# Designing an antibody Fv against a helix-turn-helix regulator

The target was a helix-turn-helix transcriptional regulator from Eubacteriales.

Target sequence: MNEFLLKFRKEKKLTQEEFSDLLGITLTYYSKIELGLRNPSYNFLNKFKSAFPNASIDDIFFRQYVHEMCS

Starting Fv, with VH and VL each numbered sequentially: VH: EVQLEESGPELVKPGASVKISCKASGYTFTSHSMNWLRQKPGQGLEWIGWVKGDFSNYNEKFKDKATLTADTSSSIVYMHLSSLTSDDNAVYFCTRSSFAYGFKYWGEGTLLTVSS VL: DILMTQTPLSLPVSLGDQASISCRSSQSLVDDDGNDKLEWYLQKPGQSPTLLIYKADNRASGVPDRFSGSGSGTDFTLKISRVEAEDLGVYYCFQKLTSPYTFGAGTKLEVK

In silico complex, binder last:
């Protein structure tokens, strides 16, 4: 489960279908990334940044690595 | 019971703009997106886009023609169509998105006639 | 854009006959879970469309069991086992795999 991505989407009050449509990807591909069953690809991250340019990729997708590095 | 009430028929002149409305009732308005479709006389259906709150997505074909907005306080969705020509003559439907189960709830359609 | 091609465009039948409508997509409609993102709609004259089938073969709530969907990938079929008068109208297939979502041109089911 990618909890920060889930939180980001729910804060915008979008369903997975609406969110994936905004990203220009299929619902099931998005759903697997949110569940943590697939890692975000470079192409996914580019599409995410294009759809949400003010979002922090590091905070949403790489927060665990950031915390581990600081501890 | 879910109901979608579209505004009545519109007769407009070429070059004008029009704003078509879809009033929703019977569900939590902010929980669902609203989709718009076009059907030209004697032709099939085309998906225009959807709106939910401040978010929208469009078929690129309609990006410069249609603007979708939502007024959550009144539970009304609007579609603004600009620079009208006879190519825009059609019935326009609103339909509530239900991602796993398709489009189950539909407005009755709004007939737009652009006079020559 | 995914092109949806329906055949036939007009299907005259006698009431009580079986009817079969074909829909082909220009690319696979299979999602990452193996589901076909294909829907069928009926539009009766002067009315809004109504949903019949979703995910290629699932009947929507309230749809009679004489309607069945089948197919996978790029080839899909809607069958009506015994056509009734209330089934007359135009049938559309619709893909909901990726935006822009697109319809077939329609198949008009009418009495011979």

All structures and effects on binding were computed predictions, not measurements.

## CDR-H2 and the target's Leu14 and Leu22

The first design put leucine in place of VH Phe55 and phenylalanine in place of VL Leu97. Phe55 had rested against the target's Lys12, Leu14 and Leu22, while Leu97 only grazed its Thr26. The pair ranked far lower than the starting design. No reliable pose emerged, and the effects of the two swaps could not be separated.

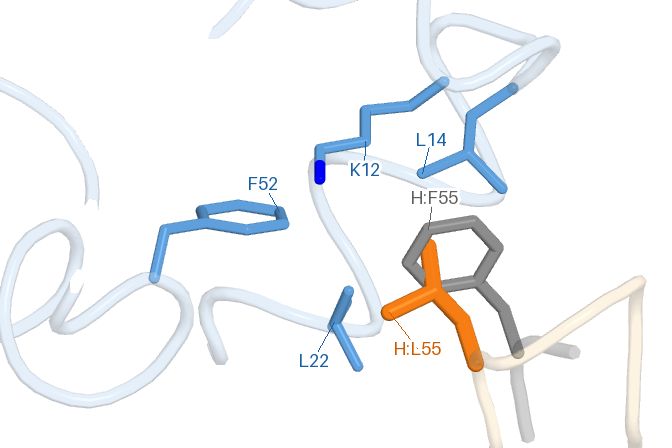
Leucine in place of VH Phe55, with the old side chain gray, the new one orange, and target Lys12, Leu14, Leu22 and Phe52 blue. In every panel, a dashed line is a polar contact in that particular model; a bond that most other predictions lack is treated as absent in the text.

Next came lysine alone in place of VH Phe55, at the same largely nonpolar patch. Predicted affinity was far lower. The binding geometry was uncertain, but a flexible, charged chain probably could not replace the ring's broad hydrophobic face.

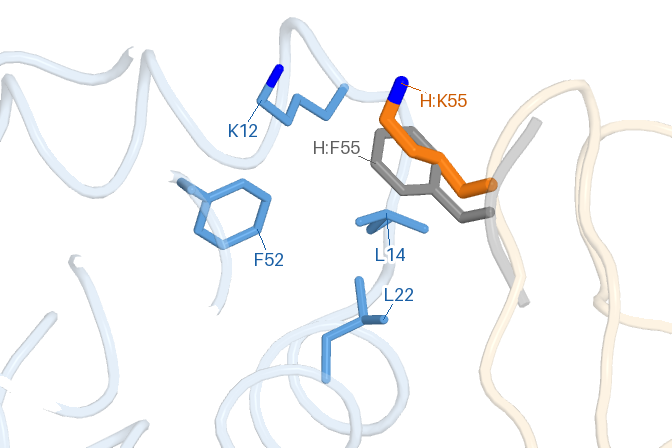
Lysine in place of VH Phe55, with target Lys12, Leu14, Leu22 and Phe52.

## The light-chain loops

Still on the starting design, alanine went in place of VL Asp31, which lay against target Thr28. This swap was expected to reduce affinity. The complex could not be modelled with confidence, so lost contact with Thr28 was only a possible cause.

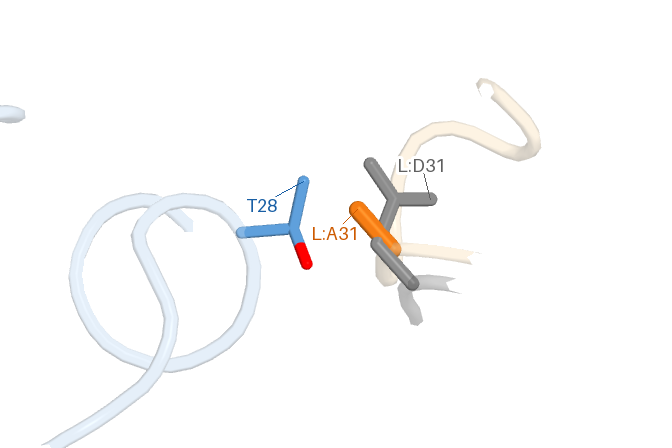
Alanine in place of VL Asp31, overlaid on the earlier pose, with target Thr28.

Another design had arginine in place of VL Tyr101, which had touched and hydrogen-bonded to target Asp21. It ranked higher and became the best design so far. Arg101 formed salt bridges with the target's Glu17 and Asp21, suggesting that a long, positive side chain suited these acids, a helical turn apart. Nearby, VH Asn57 traded its hydrogen bond to the Asp21 side chain for packing.

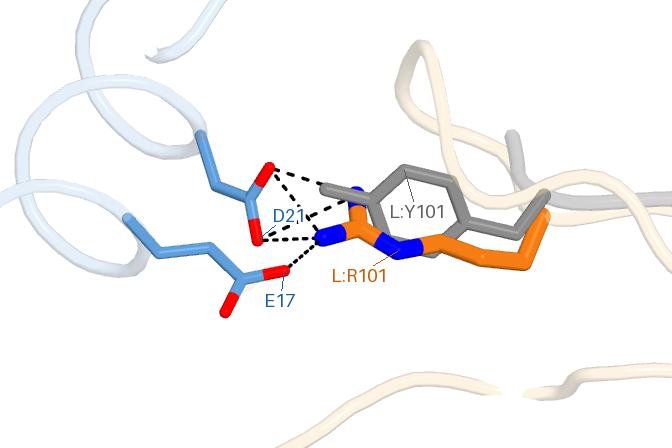
Arginine in place of VL Tyr101, with target Glu17 and Asp21.

With Arg101 carried forward, tryptophan was tried in place of VL Asp33, which met target Thr28 and formed a salt bridge with target Lys32. Predicted affinity was essentially unchanged, and the swap was not kept. The indole only brushed the target's Gln16, Leu27 and Ser31. Either the salt bridge mattered little, or new contacts elsewhere, including VH Phe55 against target Phe52, offset its loss.

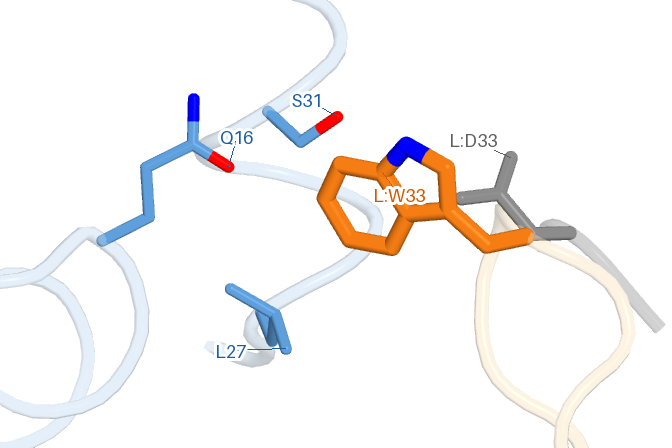
Tryptophan in place of VL Asp33, with target Gln16, Leu27 and Ser31 and the old binder overlaid on the new pose.

## VH position 55 and the nonpolar patch

Valine in place of VH Phe55 was combined with alanine in place of VL Thr98. The ring had covered the target's Lys12, Leu14 and Leu22, whereas the threonine scarcely reached its Thr26. This design was predicted to bind much more weakly than the best so far, and it gave no trustworthy pose. Valine may have been too small for the patch, although the VL swap could have contributed.

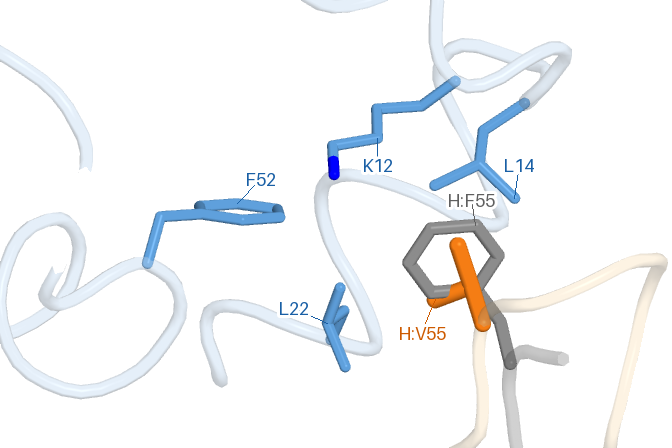
Valine in place of VH Phe55, with target Lys12, Leu14, Leu22 and Phe52.

Aspartate in place of VH Phe55 then changed only the residue facing that patch. The design ranked far lower, again without a dependable structure. Whether charged or aliphatic, every replacement had lacked a large aromatic ring, the likeliest common explanation.

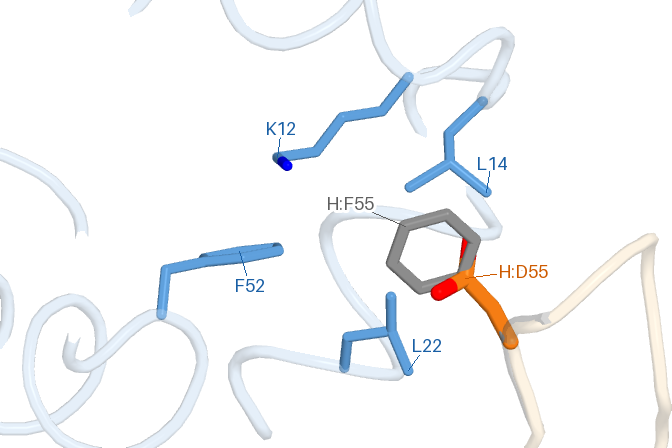
Aspartate in place of VH Phe55, overlaid on the earlier pose, with target Lys12, Leu14, Leu22 and Phe52.

## Charged side chains in CDR-L1 and CDR-L3

The next design carried valine in place of VL Asp33 and serine in place of VL Arg101. Asp33 had contacted the target's Thr28 and Lys32, and Arg101 had paired with its Glu17 and Asp21. Predicted affinity was lower. Neither new residue held a consistent contact, and VH Trp50 no longer leaned on target Asp21. Since Asp33 had already proved replaceable, losing the arginine was the more plausible cause.

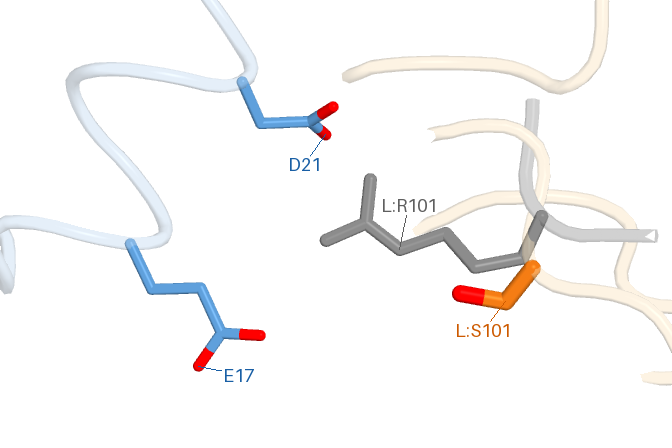
Serine in place of VL Arg101, with target Glu17 and Asp21.

Tyrosine in place of VL Asp32 came together with alanine in place of VL Arg101, the partner of target Glu17 and Asp21. Asp32 had touched the target's Thr28 and Lys32 and formed a salt bridge with its Arg38. The design ranked lower than the best so far. Tyr32 spread across the target's Thr28, Lys32, Leu35 and Leu37, while Ala101 made no lasting contact. The added packing apparently did not make up for the lost charge pairing, though neither swap was tested alone.

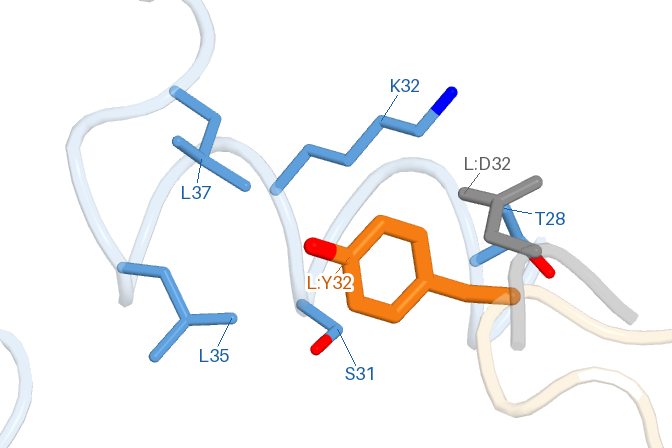
Tyrosine in place of VL Asp32, with target Thr28, Ser31, Lys32, Leu35 and Leu37 and the old binder overlaid on the new pose.

Phenylalanine in place of VL Asp33 again removed the acid beside target Thr28 and Lys32. The ranking hardly moved, so aspartate stayed. The ring found no stable partner and nothing was gained elsewhere, which suggested that this salt bridge contributed little, as is common for ion pairs exposed to water.

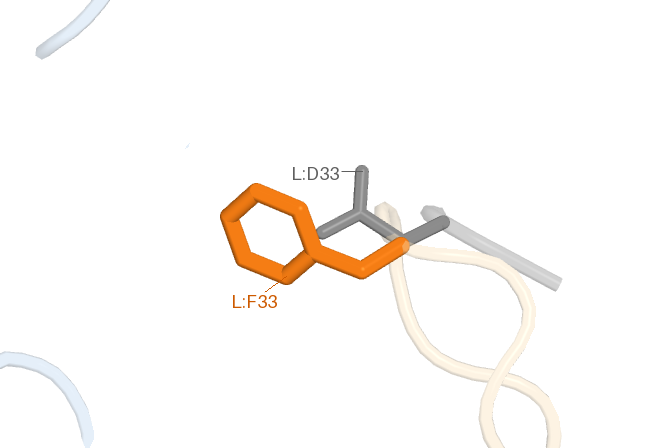
Phenylalanine in place of VL Asp33, with the old binder overlaid on the new pose and no target residue near enough to draw.

## Polar contacts along the target's helices

Glycine went in place of VH Ser33, which had hydrogen-bonded to target Glu18 through both backbone and side chain. The resulting Fv was predicted to bind more weakly. Gly33 made only glancing contact with Glu18. Removing the hydroxyl probably deprived the carboxylate of a donor, and glycine may also have loosened the loop.

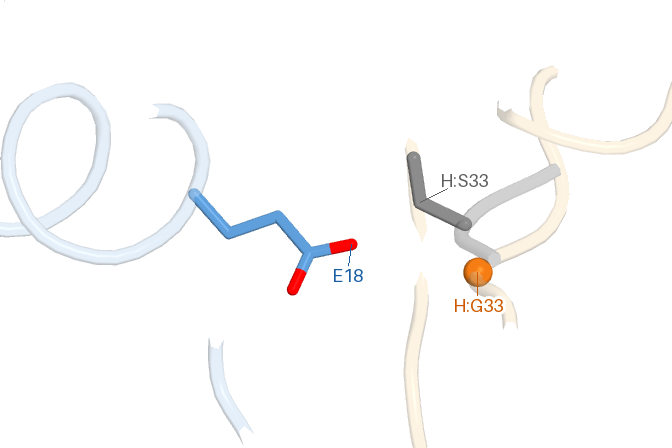
Glycine in place of VH Ser33, with target Glu18.

Histidine in place of VH Asn57 was paired with threonine in place of VL Asp32. Asn57 had sat against target Asp21 and hydrogen-bonded to its backbone, while Asp32 engaged the target's Thr28, Lys32 and Arg38. Together the swaps were expected to enhance affinity, and both joined Arg101 in the best design so far.

His57 preserved the asparagine's contacts. Thr32 gave up the Arg38 salt bridge and a backbone hydrogen bond to Lys32, but fitted against the target's Thr28, Ser31 and Lys32. VH Phe55 also reached target Phe52. Closer packing may explain the gain, but neither swap could be credited alone.

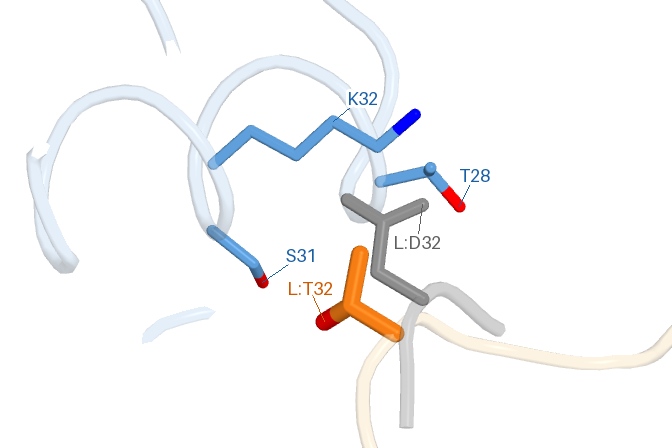
Threonine in place of VL Asp32, with target Thr28, Ser31 and Lys32 and the old binder overlaid on the new pose.

## Around the target's Leu22, Thr15 and Thr26

Threonine was then tried in place of VH Ser56, which only skimmed target Leu22. Predicted affinity stayed about level, and serine was retained. Threonine's contact was just as faint, so its extra methyl group probably buried little surface.

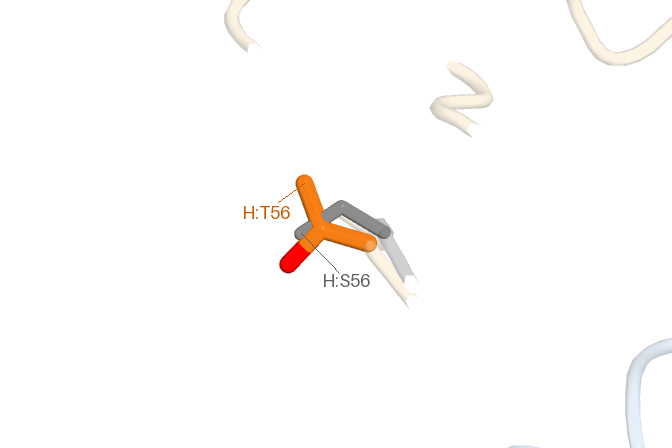
Threonine in place of VH Ser56, with no target residue near enough to draw.

In CDR-H3, asparagine went in place of VH Phe99, which lay against target Thr15. This design ranked about the same and was not carried forward. Asn99 also lay against Thr15, implying that this contact did not need an aromatic ring.

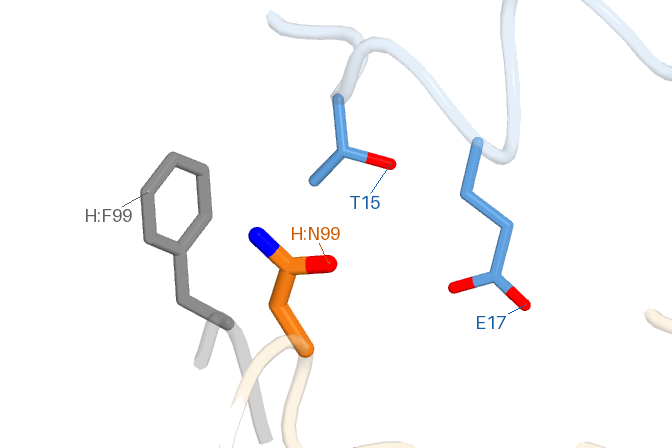
Asparagine in place of VH Phe99, with target Thr15 and Glu17.

In CDR-L3, asparagine went in place of VL Thr98, which by then had no persistent contact with the target. The design was predicted to bind more tightly, and the swap was kept. Asn98 settled against target Thr26, perhaps because its longer polar side chain could span a gap that threonine could not.

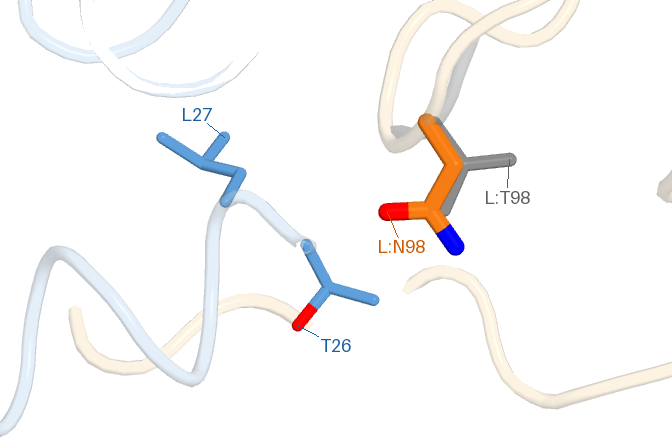
Asparagine in place of VL Thr98, with target Thr26 and Leu27.

## The whole interface

The best design overall combined VH His57 with VL Thr32, Asn98 and Arg101. It ranked far higher than the start, and its interface was predicted with moderate confidence.

Final sequence: VH: EVQLEESGPELVKPGASVKISCKASGYTFTSHSMNWLRQKPGQGLEWIGWVKGDFSHYNEKFKDKATLTADTSSSIVYMHLSSLTSDDNAVYFCTRSSFAYGFKYWGEGTLLTVSS VL: DILMTQTPLSLPVSLGDQASISCRSSQSLVDTDGNDKLEWYLQKPGQSPTLLIYKADNRASGVPDRFSGSGSGTDFTLKISRVEAEDLGVYYCFQKLNSPRTFGAGTKLEVK

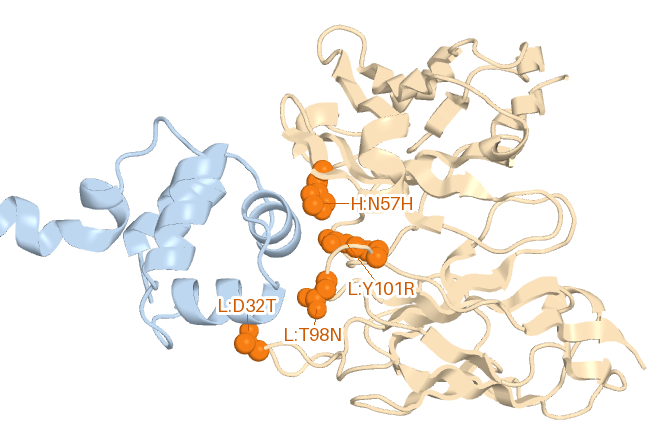
The final complex, with the target pale blue, the binder pale orange and the side chains that differ from the start as orange spheres.

Above all, the predictions favored keeping phenylalanine at VH 55, against the target's Lys12, Leu14, Leu22 and Phe52. Along the acidic helix they favored positive charges and hydrogen-bond donors: VH Ser33 and Lys52 at target Glu18, and VH Trp50 and VL Arg101 at target Asp21. Trp50 and Lys52 were never varied, so their roles rested on modelled contacts alone.

Elsewhere they favored aspartate at VL 31, which ended up against target Leu27 and hydrogen-bonded to Thr28, and asparagine at VL 98, beside target Thr26. Histidine at VH 57 and a compact threonine at VL 32 were favored as a pair, while VL 33, VH 56 and VH 99 tolerated the single swaps tried. The changes to avoid, by these predictions, were charged or smaller aliphatic residues at VH 55, and side chains cut short at VH 33, VL 31 or VL 101.